# Reading an interface: a minibinder for an SRPBCC family protein

The target, an SRPBCC family protein from Intrasporangiaceae: MSAVTERRRVAADVQEVWDRVTDMAAHGRHVPLTRITRQEELALGGTFVMRTSLGPLGFDDPMTVTGFDPPPAQPARLRLVKSGRLLSGWAEIVVRPVDGGSEVSWTEEAVPTSALLRALSRPADRLSRRATSELLTRILDGTLAGLPALPPVPPHGRG

The starting 63-residue minibinder: SLMSFLYLLFLAKAENVIEESERKLAAGEVGDEERARLRRRKQEAKEMIPRFPRLFEEAERAQ

The site combined target helices (Leu116 to Arg138), strands (including Thr52, Leu54, Leu57 and Phe59) and loops (including Pro32, Leu33, Pro56 and Arg85). The binder approached it with two helices. All structures and binding effects below were computed, not measured.

Each mutant was compared with its parent, the best design up to that point. Residues belong to the binder unless marked as the target's.

## 1. p.Phe10Thr and p.Ala59Lys

This pair was predicted to weaken binding greatly. In the parent, Phe10 on helix 1 lay against target Thr52, Ser53, Leu54, Leu57 and Phe59, and Ala59 on helix 2 touched target Leu33. The mutant could not be placed reliably, but polar side chains plausibly suited these largely greasy surfaces poorly.

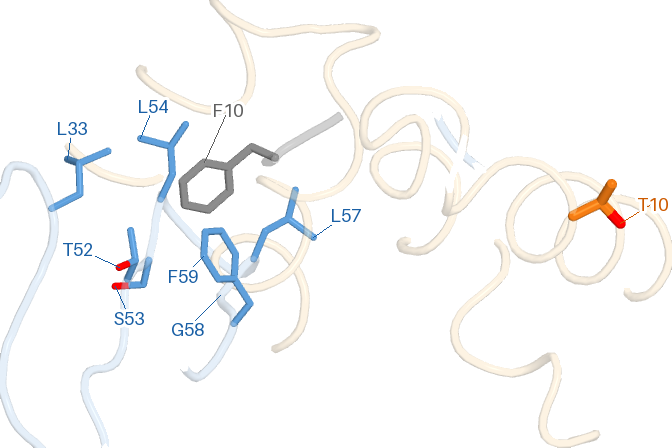
p.Phe10Thr overlaid on the parent's pose near target Leu54 and Phe59, with the old side chain gray, the new one orange and target residues blue. Throughout, dashed lines are the polar contacts of just the one model drawn; only those that persist from model to model count as bonds in the text.

## 2. p.Phe10Val and p.Glu44Ala

Predicted binding again fell sharply, and no dependable pose emerged. Glu44 on helix 2 had only grazed target Pro56, so suspicion fell on Val10, which was hydrophobic but perhaps too short to replace the ring.

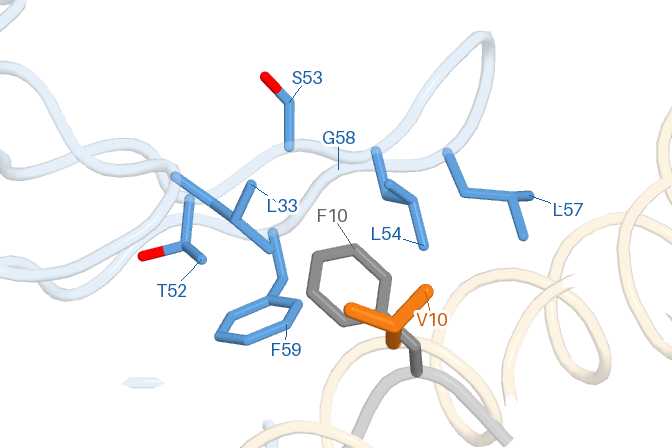
p.Phe10Val overlaid on the parent's pose near target Leu54, Leu57 and Phe59.

## 3. p.Lys13Arg and p.Asn16Asp

These helix 1 substitutions were predicted to strengthen binding, and the mutant became the parent. Arg13 kept the lysine's hydrogen bond to the backbone of target Gly58, though it brought positive charge close to target Arg85. Asn16 had scarcely reached that arginine, whereas Asp16 formed a salt bridge with it, a possible source of the gain.

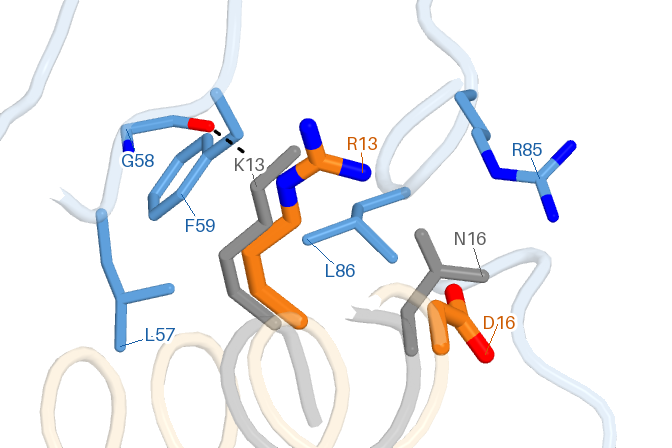
p.Lys13Arg and p.Asn16Asp beside target Gly58, Phe59 and Arg85.

## 4. p.Phe52Tyr and p.Phe56Gln

A large loss of binding was predicted. Both helix 2 phenylalanines had rested on target Leu54, and Phe52 also on target Leu57. The mutant's pose was uncertain, but leucine side chains offer no hydrogen-bond partner for a hydroxyl or an amide.

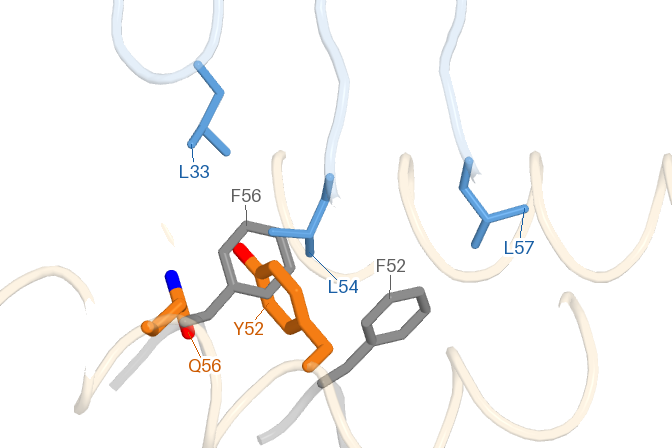
p.Phe52Tyr and p.Phe56Gln overlaid on the parent's pose near target Leu33, Leu54 and Leu57.

## 5. p.Leu6Trp and p.Leu8Arg

The mutant was predicted to bind more weakly. On helix 1, Trp6 pressed against target Val31, Pro32 and Thr52, where leucine had made little contact, and Arg8 added target Leu120 to the existing contact with target Leu127. However, Leu9 lost target Leu87. The extra bulk, or a charge among leucines, may have outweighed the added contact.

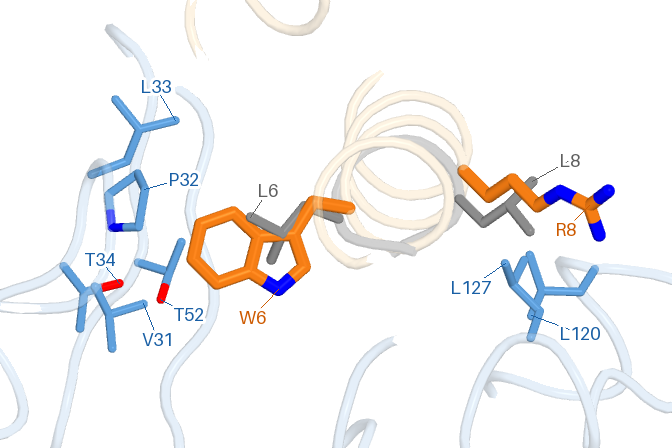
p.Leu6Trp and p.Leu8Arg with target Pro32, Thr52, Leu120 and Leu127.

## 6. p.Met3Ile and p.Phe10Leu

Together these were predicted to strengthen binding greatly, and both were carried forward. Near the start of helix 1, Ile3 retained target Pro32 and added target Leu33. Leu10 kept the ring's contacts except target Leu54, which Phe52 and Phe56 also lost. Meanwhile Leu2, Leu6 and Tyr7 gained target Leu135, Thr52 and Leu33, respectively, suggesting that helix 1 had settled more snugly. Neither substitution could be credited alone.

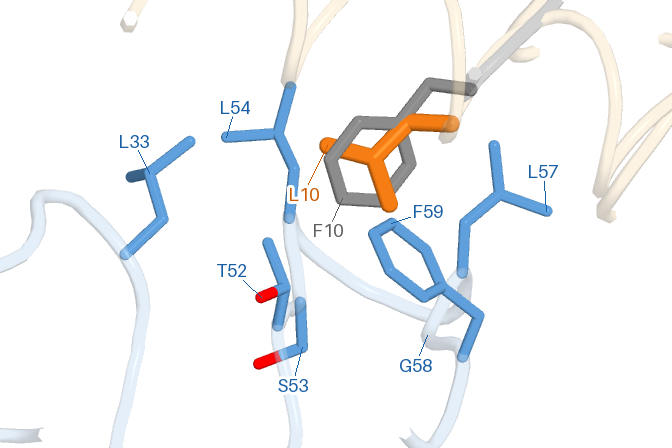
p.Phe10Leu among target Thr52, Ser53, Leu57 and Phe59.

## 7. p.Ile3Arg and p.Leu6His

Binding was predicted to weaken severely. Arg3 gave up target Pro32 and Leu33, while His6 kept target Thr52 but lost target Pro32. This nonpolar loop probably needed the hydrocarbon cover that isoleucine and leucine had supplied.

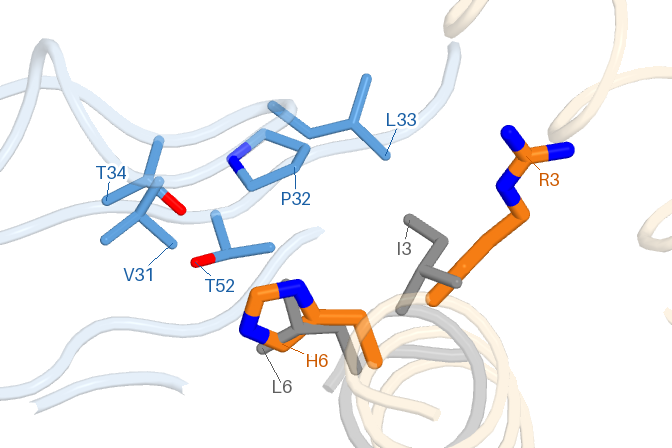
p.Ile3Arg and p.Leu6His near target Pro32, Leu33 and Thr52.

## 8. p.Arg13Glu and p.Pro53Ala

Stronger binding was predicted, making this mutant the new parent. Glu13 surrendered the hydrogen bond to target Gly58 but replaced a like-charge encounter with a salt bridge to target Arg85. Elsewhere, Phe5 gained target Pro112 and Arg41 hydrogen-bonded to the backbone of target Pro56, while Leu10 kept only target Phe59. Position 53 made no lasting target contact either way, although removing proline may have steadied helix 2.

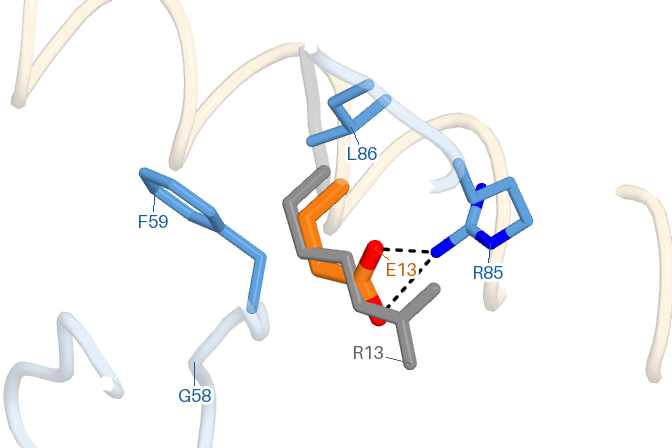
p.Arg13Glu beside target Gly58 and Arg85.

## 9. p.Ser4Glu and p.Leu55Met

These substitutions were predicted to weaken binding. Glu4 on helix 1 and Met55 on helix 2 turned marginal contacts with target Leu127 and Leu54, respectively, into firmer ones, while Phe5 lost target Pro112. The contacts did not clearly explain the decline.

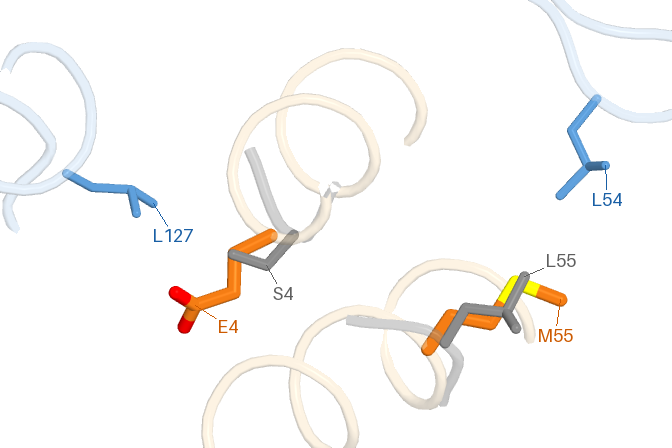
p.Ser4Glu and p.Leu55Met near target Leu127 and Leu54.

## 10. p.Leu10Ile and p.Phe52Met

Predicted binding dropped steeply. Ile10 touched target Ser53 and Leu57 as well as target Phe59, but Met52 lost target Leu57, and Phe5 lost target Pro112. Like threonine and valine, isoleucine branches at the beta carbon, a shape that may have fitted this helical position badly.

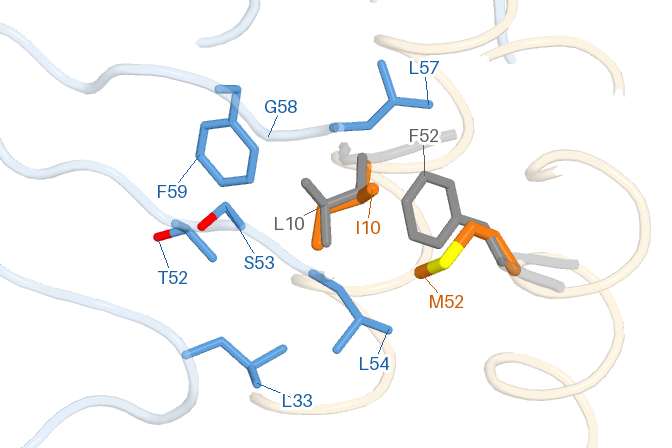
p.Leu10Ile and p.Phe52Met with target Leu54, Leu57 and Phe59.

## 11. p.Leu2Gly and p.Phe52Leu

The pair was predicted to weaken binding substantially. At the tip of helix 1, Leu2 had nestled among target Pro32, Ala131, Glu134 and Leu135, whereas glycine preserved only the backbone hydrogen bond to target Glu134. Leu52 merely skimmed the ring's former partners, target Leu54 and Leu57. Both changes removed hydrophobic contact.

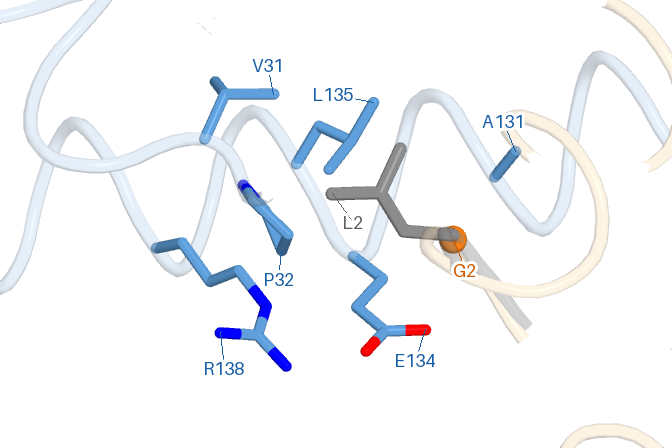
p.Leu2Gly near target Pro32, Ala131, Glu134 and Leu135.

## 12. p.Leu2Met and p.Ser4Thr

Here the prediction was for weaker binding. Met2 kept most of leucine's contacts but exchanged target Ala131 for target Arg138, and Thr4 lost a faint contact with target Leu127. Flexible methionine may have filled the space less well than leucine.

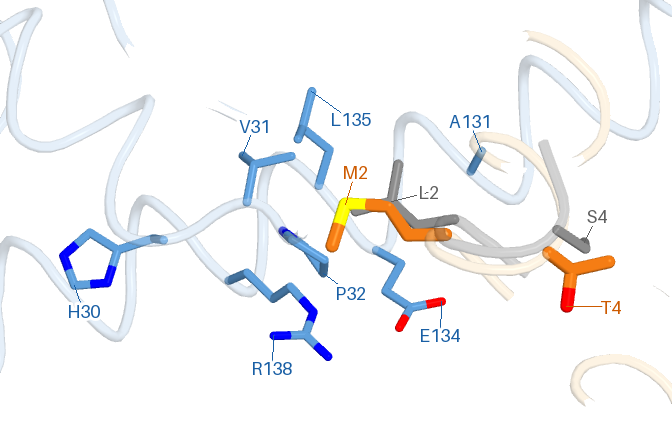
p.Leu2Met among target Pro32, Glu134, Leu135 and Arg138.

## 13. p.Leu10Asn and p.Arg41Glu

A marked weakening of binding was predicted. Asn10 traded nonpolar contact with target Phe59 for a hydrogen bond to its backbone. On helix 2, Glu41 could not donate arginine's hydrogen bond to target Pro56. One new polar contact apparently did not repay these losses.

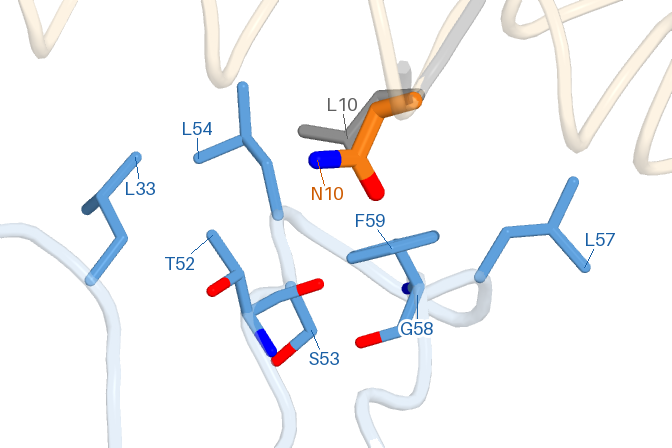
p.Leu10Asn beside target Leu57, Gly58 and Phe59.

## 14. p.Glu13Asp and p.Leu55Ser

This mutant was predicted to bind less well. Asp13 preserved the salt bridge to target Arg85 but leaned on target Phe59 instead of Gly58, and Ser55 lost a light touch on target Leu54. The shorter acid may have reached less comfortably, or serine may have destabilized helix 2.

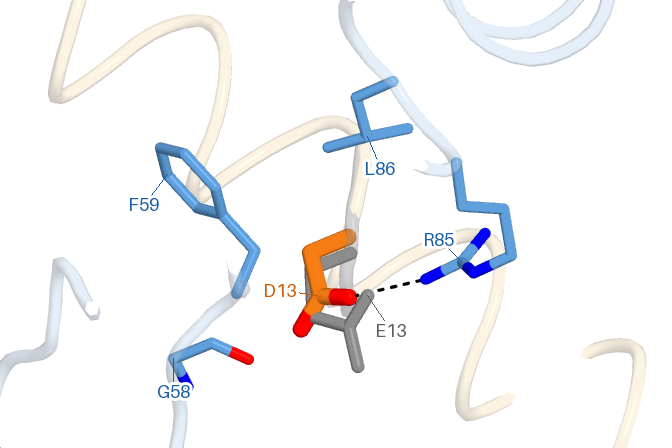
p.Glu13Asp with target Gly58, Phe59 and Arg85.

## 15. p.Asp16Asn and p.Phe52Leu

Predicted binding was essentially unchanged, and the parent was retained. Asn16 lost the salt bridge to target Arg85, and Leu52 again only brushed target Leu54 and Leu57. New contacts, of Ala14 with target Leu57 and Met48 with target Leu54, may have compensated. The result suggested that Asp16 was dispensable with Glu13 present, and that Gly2 had caused most of the loss in mutant 11.

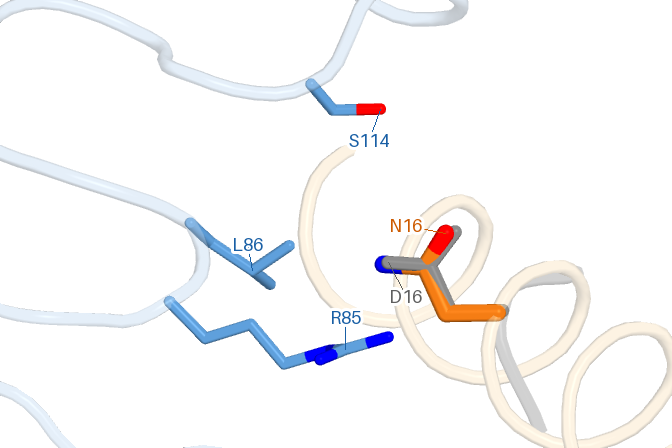
p.Asp16Asn near target Arg85 and Leu86.

## 16. p.Leu2Phe and p.Glu13Met

These were predicted to weaken binding drastically, with no trustworthy pose. A rigid ring may have crowded the space beside target Ala131 and Leu135, and methionine could not replace glutamate's salt bridge to target Arg85.

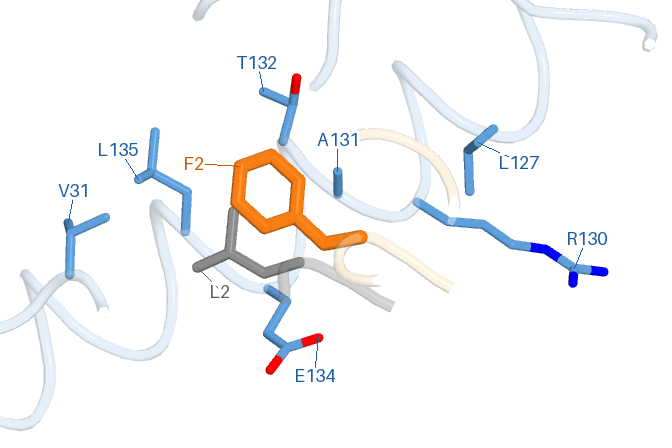
p.Leu2Phe overlaid on the parent's pose near target Ala131, Glu134 and Leu135.

## 17. p.Glu13Ala and p.Leu55Val

Much weaker binding was predicted. Ala13 lost the salt bridge and hardly reached the target, while Val55 lost its slight contact with target Leu54. Ile3, Phe5 and Met48 also shed contacts. The smaller decline in mutant 14, which also changed position 55 but kept an acid at 13, pointed toward the charge as important.

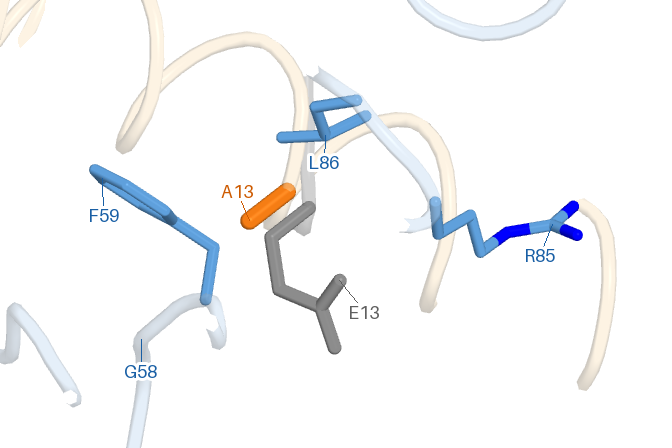
p.Glu13Ala near target Gly58, Phe59, Arg85 and Leu86.

## 18. p.Tyr7Ile and p.Leu10Asn

Binding was predicted to suffer heavily. On helix 1, Ile7 touched target Leu54 instead of tyrosine's partner, target Leu33, which Ile3 also lost. Asn10 lay against target Leu54 and Phe59. Uncovering one hydrophobic patch and putting an amide on another were both plausible costs.

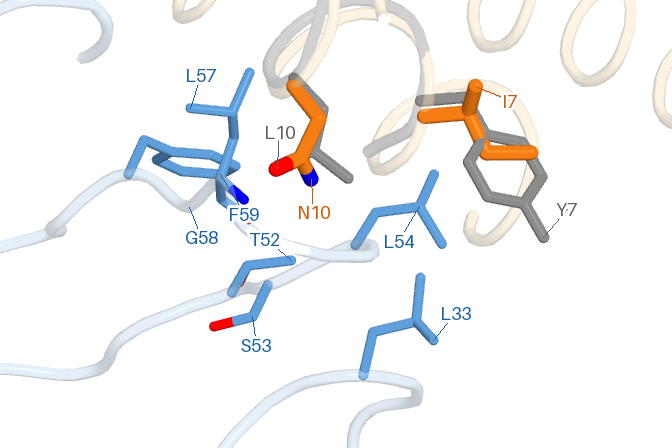
p.Tyr7Ile and p.Leu10Asn with target Leu33, Leu54 and Phe59.

## 19. p.Leu9Tyr and p.Glu13Trp

This combination was predicted to weaken binding greatly and could not be positioned with confidence. Leu9 on helix 1 had fitted among target Phe59, Leu87 and Leu116, where tyrosine was perhaps too large. Tryptophan added further bulk and removed the acid facing target Arg85.

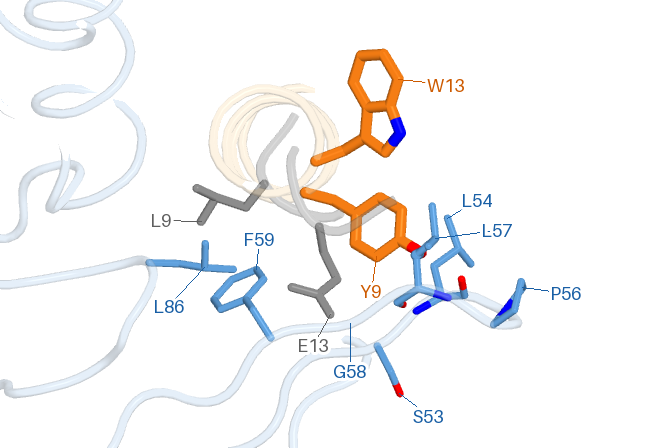
p.Leu9Tyr and p.Glu13Trp overlaid on the parent's pose near target Gly58, Phe59 and Leu86.

## The best design and what the target wants

Mutant 8 was the best design overall: SLISFLYLLLLAEAEDVIEESERKLAAGEVGDEERARLRRRKQEAKEMIPRFARLFEEAERAQ

It carried p.Met3Ile, p.Phe10Leu, p.Lys13Glu, p.Asn16Asp and p.Pro53Ala. Its interface was modelled with confidence, and it was predicted to bind far more strongly than the starting design.

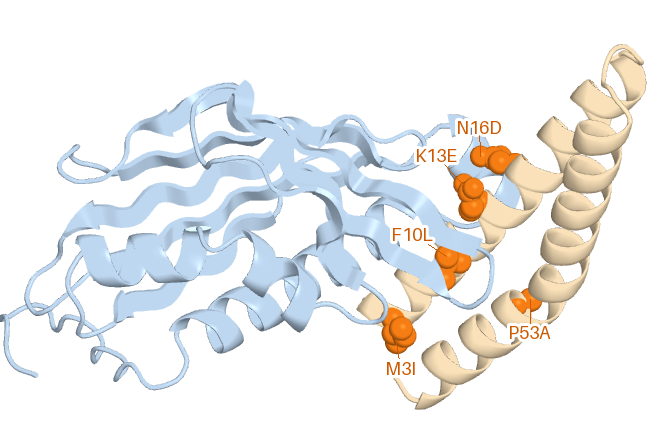
The final complex, with the target pale blue, the binder pale orange and side chains differing from the start as orange spheres.

The predictions favored a hydrophobic face on helix 1, built largely from medium-sized aliphatic side chains. Leu2 sat between target Pro32 and Leu135, while Ile3, Leu6 and Tyr7 covered the target's Pro32–Leu33 loop. Leu9 and Leu10 met target Phe59, and Phe5, never varied, reached target Leu87, Pro112 and Leu127. Beside this face, the predictions favored an acid at position 13, preferably glutamate, for target Arg85, with a second acid at 16 apparently optional. Helix 2 contributed Arg41 for the backbone of target Pro56 and nonpolar Met48 and Phe52 for target Leu57, although leucine at 52 was tolerated in one pairing.

The predictions disfavored mutants with polar or beta-branched residues at 10, glycine or a ring at 2, polar or charged residues at 3, 6 or 8, large aromatics at 6 or 9, or a neutral residue at 13. Because substitutions always came in pairs, these preferences remained inferences, best supported at the repeatedly varied positions 2, 10 and 13.